# Minibinder variants against an NYN domain-containing protein

The target is an NYN domain-containing protein from unclassified Elusimicrobiota.

Target sequence: MKRFSTKPTVYLIDGSNFSLRFWERASGESADELERAFLGWLGELARTATLRPSCFRVVFDGPYRKPFATGSAITVYYSDNEPADEMLVERGYFMEREGIRAIIVTSDNGLRDRASAEGVKTMTCETFRALADAELRKESR

Starting binder: MTAKDRARLEKQLVVFLGIAERRGIELSEEFREIYALVVENPDATVTKEDMSKAMRLIDESYAYPAQ

Structure prediction before any mutation:
Amino acid sequence: MKRFSTKPTVYLIDGSNFSLRFWERASGESADELERAFLGWLGELARTATLRPSCFRVVFDGPYRKPFATGSAITVYYSDNEPADEMLVERGYFMEREGIRAIIVTSDNGLRDRASAEGVKTMTCETFRALADAELRKESR
Amino acid sequence: MTAKDRARLEKQLVVFLGIAERRGIELSEEFREIYALVVENPDATVTKEDMSKAMRLIDESYAYPAQ
Repeated sequence: MKRFSTKPTVYLIDGSNFSLRFWERASGESADELERAFLGWLGELARTATLRPSCFRVVFDGPYRKPFATGSAITVYYSDNEPADEMLVERGYFMEREGIRAIIVTSDNGLRDRASAEGVKTMTCETFRALADAELRKESR
Repeated sequence: MTAKDRARLEKQLVVFLGIAERRGIELSEEFREIYALVVENPDATVTKEDMSKAMRLIDESYAYPAQ
């Protein structure tokens, strides 16, 4: 993708995959700190003109953890005893059946292959991050 | 709705029921009606609107409050 679509889109984000790949930094060392930083950054993106019609559903692996505050455009899920990739694929599958534009954001090639086989669009975390950074730079002017 | 889509919806409803029991999530009357329609009545017609309602109810119940 060269830029984000202006169409209302549900971004189904593999949160554990995303935060692991991009928020390893000297500050924010704990998993909770990485999740908070990611959700805060995503909140900034959700407020941009381009992404305002869209919403974000972030799935983290494992049991319920107290989520950090987010805006209404972001919903956090925990996969508990279910595989997070199964949650993402099934939600994308049914959204497409309902006529809802959905994109799974993950850099896990196995998950991307499974989603594509079910007719669900995917985007890598790297692509999402690059497009998001460009949008945020425009908004900071 | 295809038979494949119906079977996948049934599975999602059954999986979610198990999660609701484990987490102590209170099931709405709306959910119980959809569950009965899809899971307990295999010959019933399930519309796209029914599917949308089922997935919305599951999503709303799964979501943890973002404060």

Nothing here is measured in a lab: the structures and the effects of the mutations are all computer predictions.

1. The first variant puts D5L and Q67A into the starting binder and is predicted to be harmless. Binder D5 hydrogen-bonds to target Y93 and forms a salt bridge with target R97. Leucine can do neither, but it rests against both and reaches target F94, so nonpolar contact may offset the loss. Binder position 67 has no lasting contact either way. The starting binder remains the current lead.

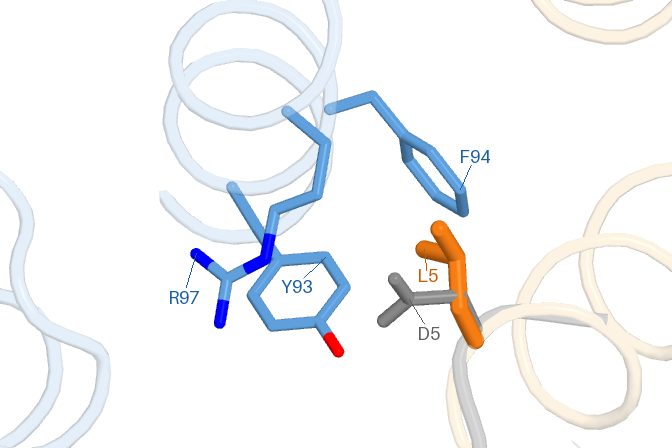
D5L beside target Y93, F94 and R97, with the old side chain in gray, the new one in orange and target residues in blue. In every panel, a dashed line is a polar contact in that particular model; only those that persist from model to model count as bonds in the text.

2. With K4I and R8M, predicted affinity is much lower. Binder K4 only grazes the target, whereas R8 forms salt bridges with target E90 and E118 and lies against target Y93 and F94. Losing the arginine's charge is the likelier cause, but the variant cannot be placed reliably on the target, so its contacts are unknown.

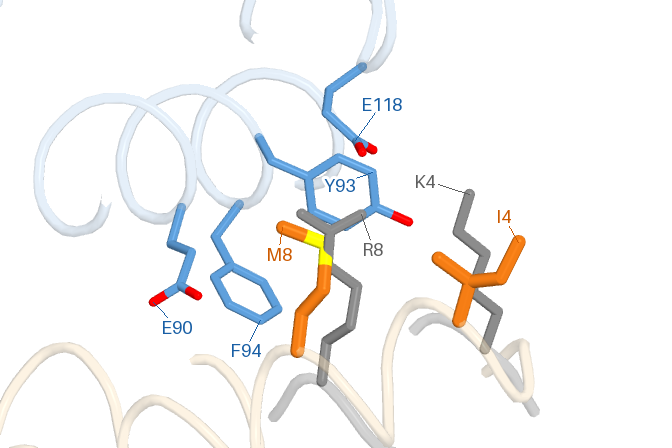
R8M and K4I with target E90, Y93, F94 and E118.

3. Q12R alone is predicted to be very helpful. Like the glutamine, the arginine lies against target E90, and it adds a salt bridge to target E82. Binder Y62 also gains a hydrogen bond to that glutamate, while binder V15 loses touch with it. A long, positive side chain appears to suit this acidic patch, and the variant becomes the current lead.

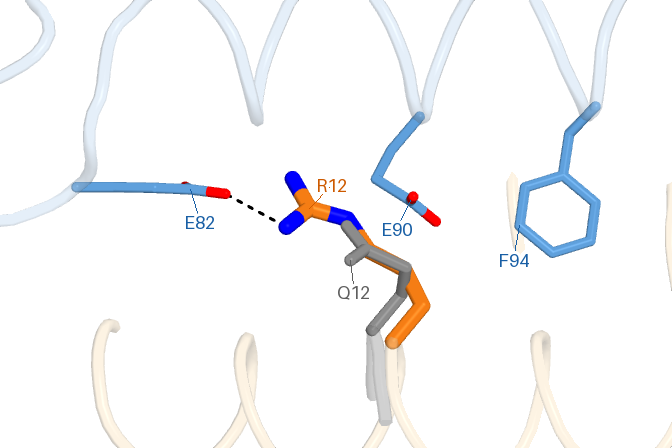
Q12R with target E82, E90 and F94.

4. Adding D5I and L9M to the current lead lowers predicted affinity sharply. Binder D5 engages target Y93 and R97, and binder L9 sits on target F94. No dependable complex emerges to explain the drop. Isoleucine lacks the aspartate's charge and methionine is more flexible than leucine, and either could matter.

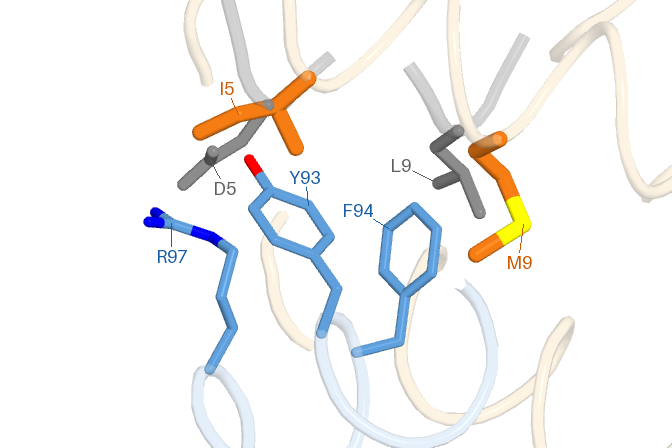
D5I and L9M near target Y93, F94 and R97.

5. The pair D5E and R23P is predicted to be harmful. Binder E5 keeps the salt bridge to target R97 but not the hydrogen bond to target Y93. Binder P23 gives up the arginine's salt bridge to target D80 and its contact with target Y64. Proline, having no backbone NH, may also disturb the first helix.

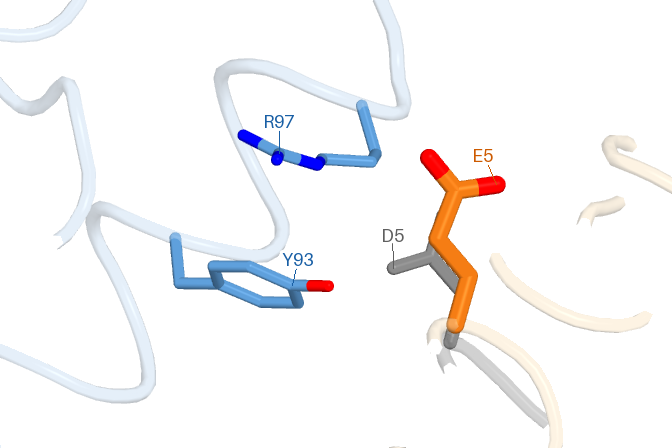
D5E with target Y93 and R97.

6. Predicted affinity is lower with L9V and R23Y. The smaller binder V9 still meets target F94, and binder Y23 stays against target Y64, but the salt bridge to target D80 becomes a hydrogen bond. Elsewhere, target E90 switches its salt bridge from binder R8 to R12, and binder M51 leaves target F94. With so much rearranged, the cost cannot be assigned to one mutation.

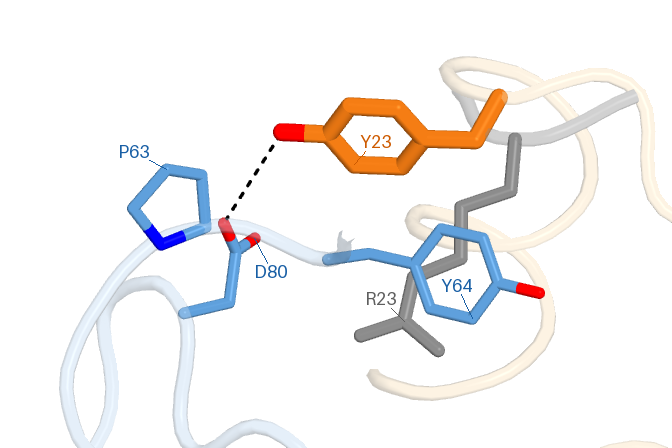
R23Y with target P63, Y64 and D80, the old binder overlaid on the new pose.

7. Together, I19A and M55R are predicted to be very harmful. Binder I19 only brushes target E82, while M55, on the binder's third helix, lies against target R91 and F94. Arginine there would bring a positive charge close to target R91. Repulsion is plausible, though the modelled complex is too uncertain to show it.

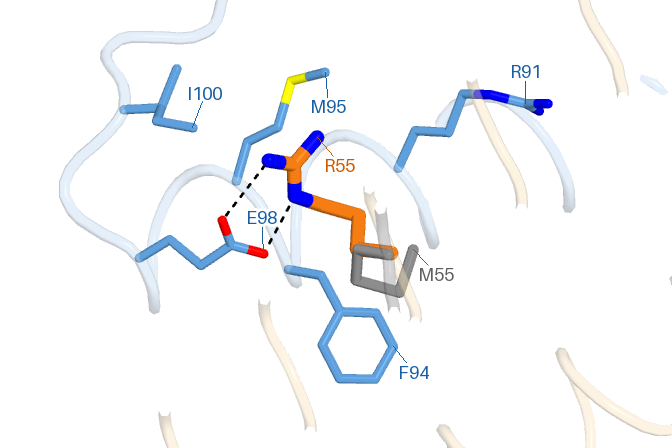
M55R among target R91, F94, M95, E98 and I100.

8. A variant carrying K4Y and D5Y has much lower predicted affinity. Binder K4 hardly reaches target Y93, but binder D5 makes polar contacts with both Y93 and R97 of the target. Adjacent tyrosines remove charge and may crowd this end of the interface. Without a trustworthy structure, that remains an inference.

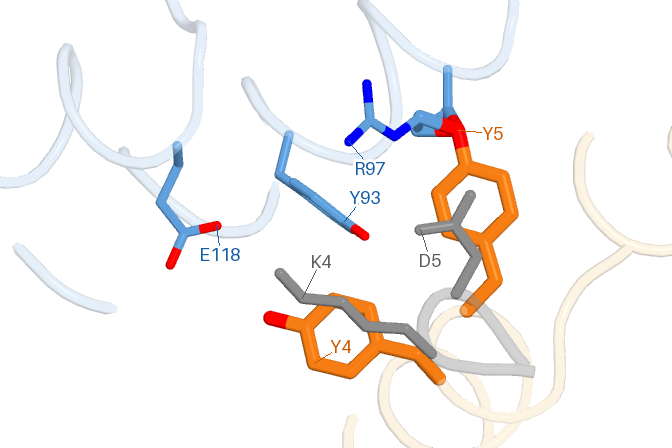
D5Y and K4Y with target Y93, R97 and E118.

9. Combining V15I with D59A is predicted to be strongly harmful. Binder position 15 skims target E82 before and after. Binder D59, however, forms salt bridges with target R57 and R91, and alanine leaves only faint contact with target Y77 and R91. Removing the acid that pairs with those arginines is the more probable cause.

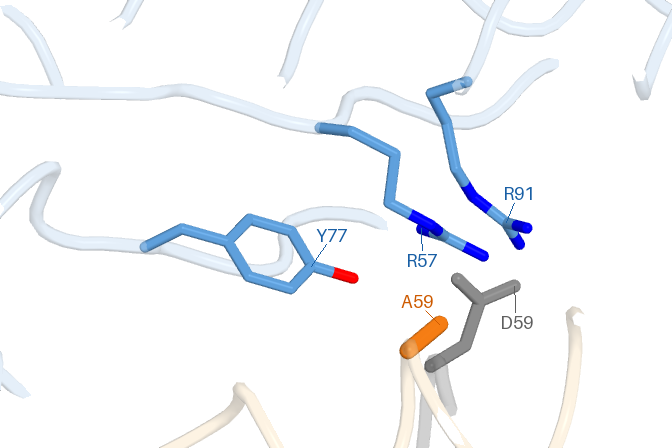
D59A with target R57, Y77 and R91.

10. When D59A is paired with Y64A, predicted affinity is far lower. The mutations remove the acid facing target R57 and R91, along with a ring in the binder's tail that lies on the target loop of Y64, R65, K66 and P67. The new binding position is unresolved, but the shared mutation with variant 9 casts suspicion on D59A.

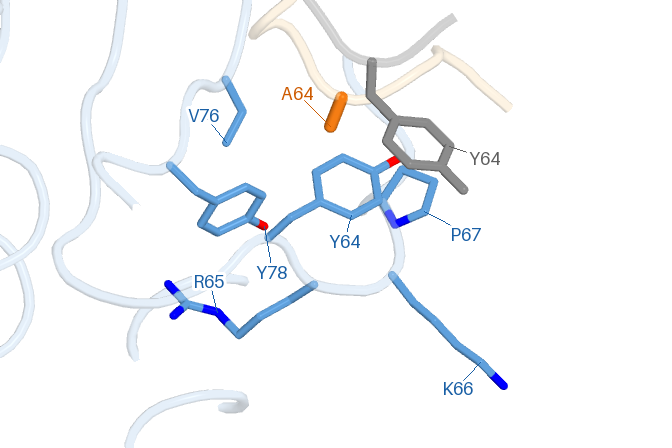
Binder Y64A with target Y64, R65, K66, P67, V76 and Y78.

11. M51Q with A63F is predicted to be very harmful. Binder M51 nestles against target F94, R97 and E98, while binder A63 lightly touches target Y64, T75 and Y77. Glutamine may be too polar for the first site, or phenylalanine too large for the second. There is no reliable model to separate these explanations.

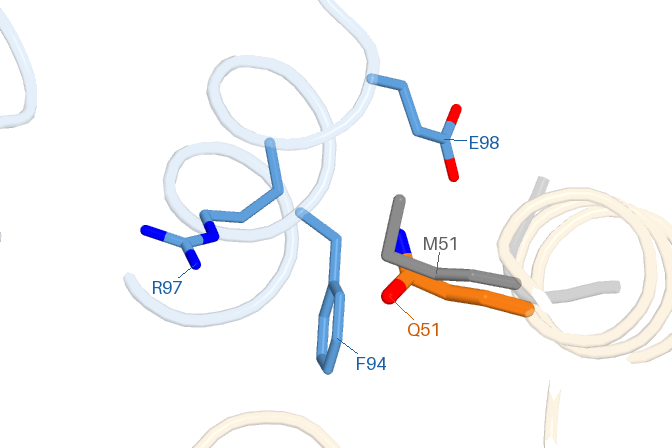
M51Q with target F94, R97 and E98.

12. On its own, Y64A leaves predicted affinity about the same. The binder loses its packing along the target loop from Y64 to P67, keeping just a glancing contact with target Y64. The binder's ring therefore seems dispensable, which points to D59A as the main problem in variant 10. The current lead is still variant 3.

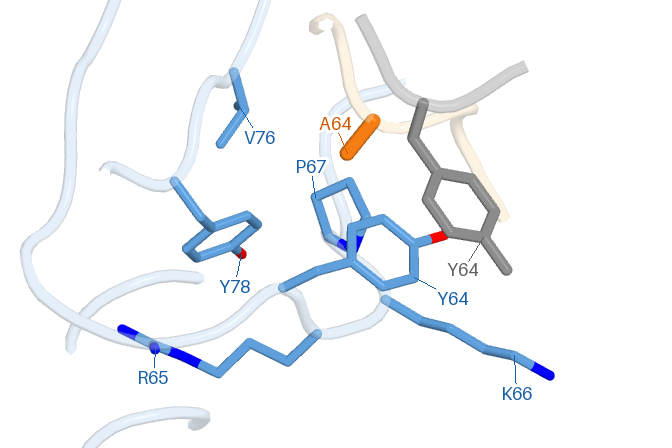
Binder Y64A beside the target's Y64 to P67 stretch, V76 and Y78.

13. K48D and Y62L together give higher predicted affinity. Binder K48 hydrogen-bonds to the backbone of target R97, whereas aspartate forms a salt bridge with its side chain, replacing a like charge with an opposite one. Binder L62 still rests on target Y77, though without the tyrosine's hydrogen bond to target E82. Binder K11 gains a salt bridge to target E86, and binder R23 a hydrogen bond to the backbone of target Y78. Better charge matching may explain the gain, but neither mutation is tested alone. Both pass into the current lead.

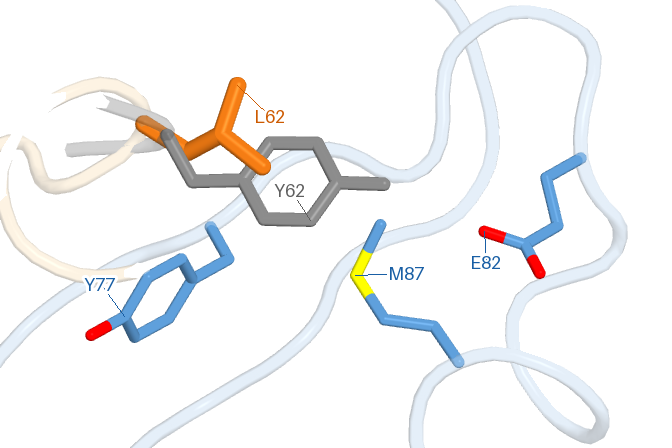
Y62L with target Y77, E82 and M87.

14. The double mutation R8T and L9T is predicted to be severely harmful. Binder R8 pairs with target E90 and E118, and joins binder L9 in covering target F94. Threonine is short, uncharged and less suited to helices, so it probably fills neither role. The variant's own contacts cannot be assigned with confidence.

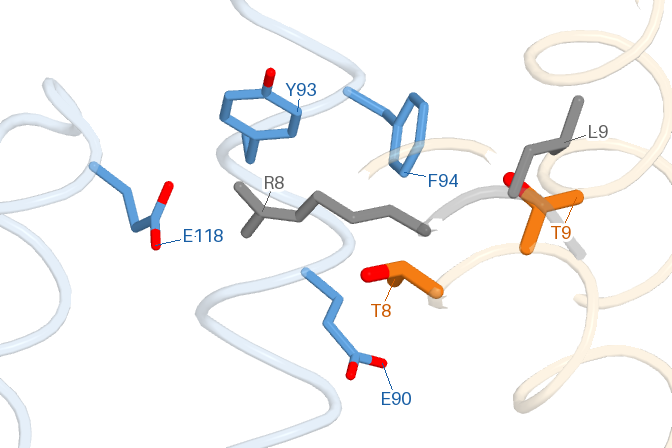
R8T and L9T with target E90, Y93, F94 and E118.

15. Introducing R22H and Y64P is predicted to be helpful. Binder position 22 goes from resting on target N81 to scarcely meeting target D80. Binder P64 sits against target P67 and V76, giving up the tyrosine's contacts with target Y64 and Y78 and its backbone hydrogen bond to target V76. These contacts do not explain the gain, although proline might usefully stiffen the tail. This variant, with both mutations, becomes the current lead.

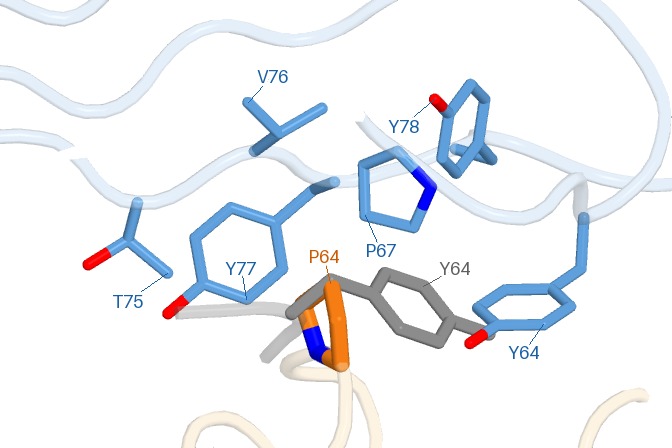
Binder Y64P with target Y64, P67, T75, V76, Y77 and Y78.

16. With R23M alone, predicted affinity is much lower. Binder R23 forms a salt bridge with target D80, hydrogen-bonds to the backbone of target Y78 and leans on target Y64. Methionine does none of this and lies against target N81 instead. Binder D48 also loses its salt bridge to target R97. A long side chain without arginine's charged tip seems insufficient.

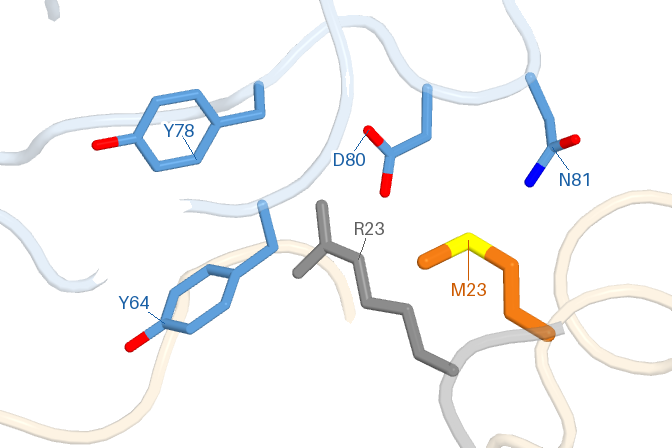
R23M with target Y64, Y78, D80 and N81.

17. R23T is predicted to be very harmful. Threonine preserves the contact with target Y64, but loses the salt bridge to target D80 and the hydrogen bond to the backbone of target Y78. No contacts change elsewhere, which strengthens the inference that these polar interactions give binder R23 its value.

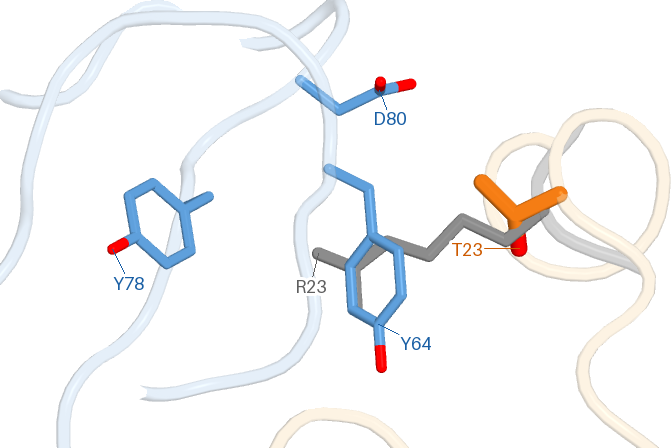
R23T with target Y64, Y78 and D80.

18. The variant with P64Y and P65L has far lower predicted affinity. The restored binder Y64 finds no stable partner, so the proline's packing against target P67 and V76 disappears. Binder L65 gains packing and a backbone hydrogen bond with target Y64, but binder I19 leaves target D80 and binder R23 loses its bond to target Y78. Removing consecutive prolines may loosen the tail and shift how the binder sits.

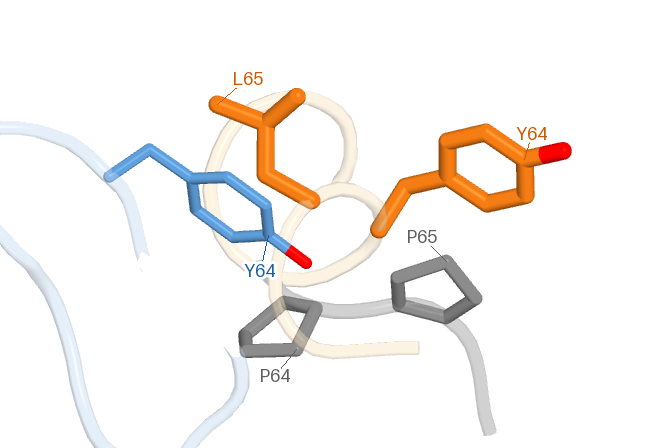
Binder P64Y and P65L with target Y64, the old binder overlaid on the new pose.

19. R8L plus R12W is predicted to be strongly harmful. Binder L8 still covers target Y93 and F94 but cannot pair with target E90 and E118. Binder W12 lies on target M87, and the salt bridge to target E82 is gone. Binder K4 and K11 pick up salt bridges to target E118 and E90 respectively, apparently without making up for the arginines.

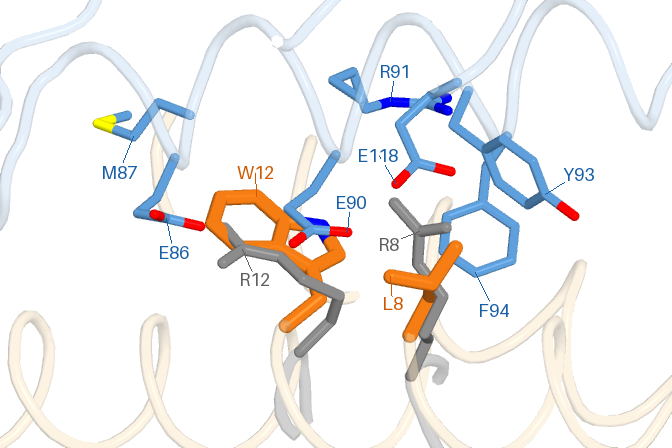
R8L and R12W with target E86, M87, E90, R91, Y93, F94 and E118.

The best design overall is variant 15, which carries Q12R, R22H, K48D, Y62L and Y64P. Its interface is modelled with confidence, and its predicted affinity is much higher than that of the starting binder.

Final binder: MTAKDRARLEKRLVVFLGIAEHRGIELSEEFREIYALVVENPDATVTDEDMSKAMRLIDESLAPPAQ

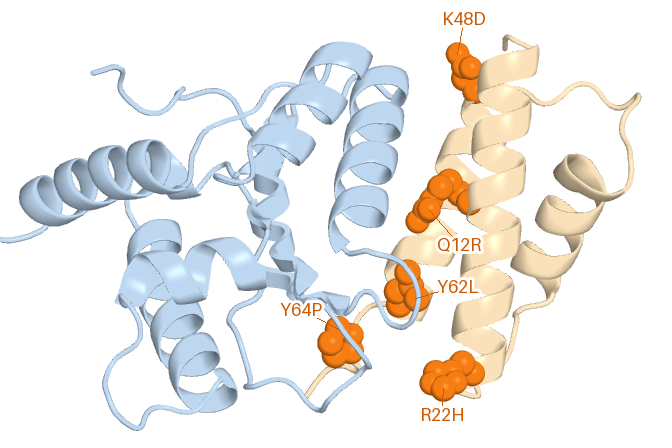
The whole final complex, with the target in pale blue, the binder in pale orange and the side chains that differ from the start as orange spheres.

The predictions favor a binder that matches the target's charges around a nonpolar contact at target F94. On the binder's first helix, that means arginines: R8 for target E90 and E118, R12 for target E82, and R23 for target D80 and the Y78 backbone. Single mutations support binder positions 12 and 23, while the case for position 8 rests on paired changes. On the third helix the predictions favor acids, with binder D59 facing target R57 and R91 and, less certainly, binder D48 facing target R97.

Among these charges, the favored design keeps nonpolar binder L9, M51 and M55 on target F94, and binder L62 on target Y77. Binder position 5 accepts aspartate or leucine. Binder position 64 needs no aromatic ring, and the best design has proline there. The changes predicted to be most worth avoiding are replacing binder R8, R12 or R23 with neutral side chains and removing the acid at binder position 59. On the weaker evidence of paired mutations, polar or charged residues at binder positions 9, 51 and 55 are disfavored as well.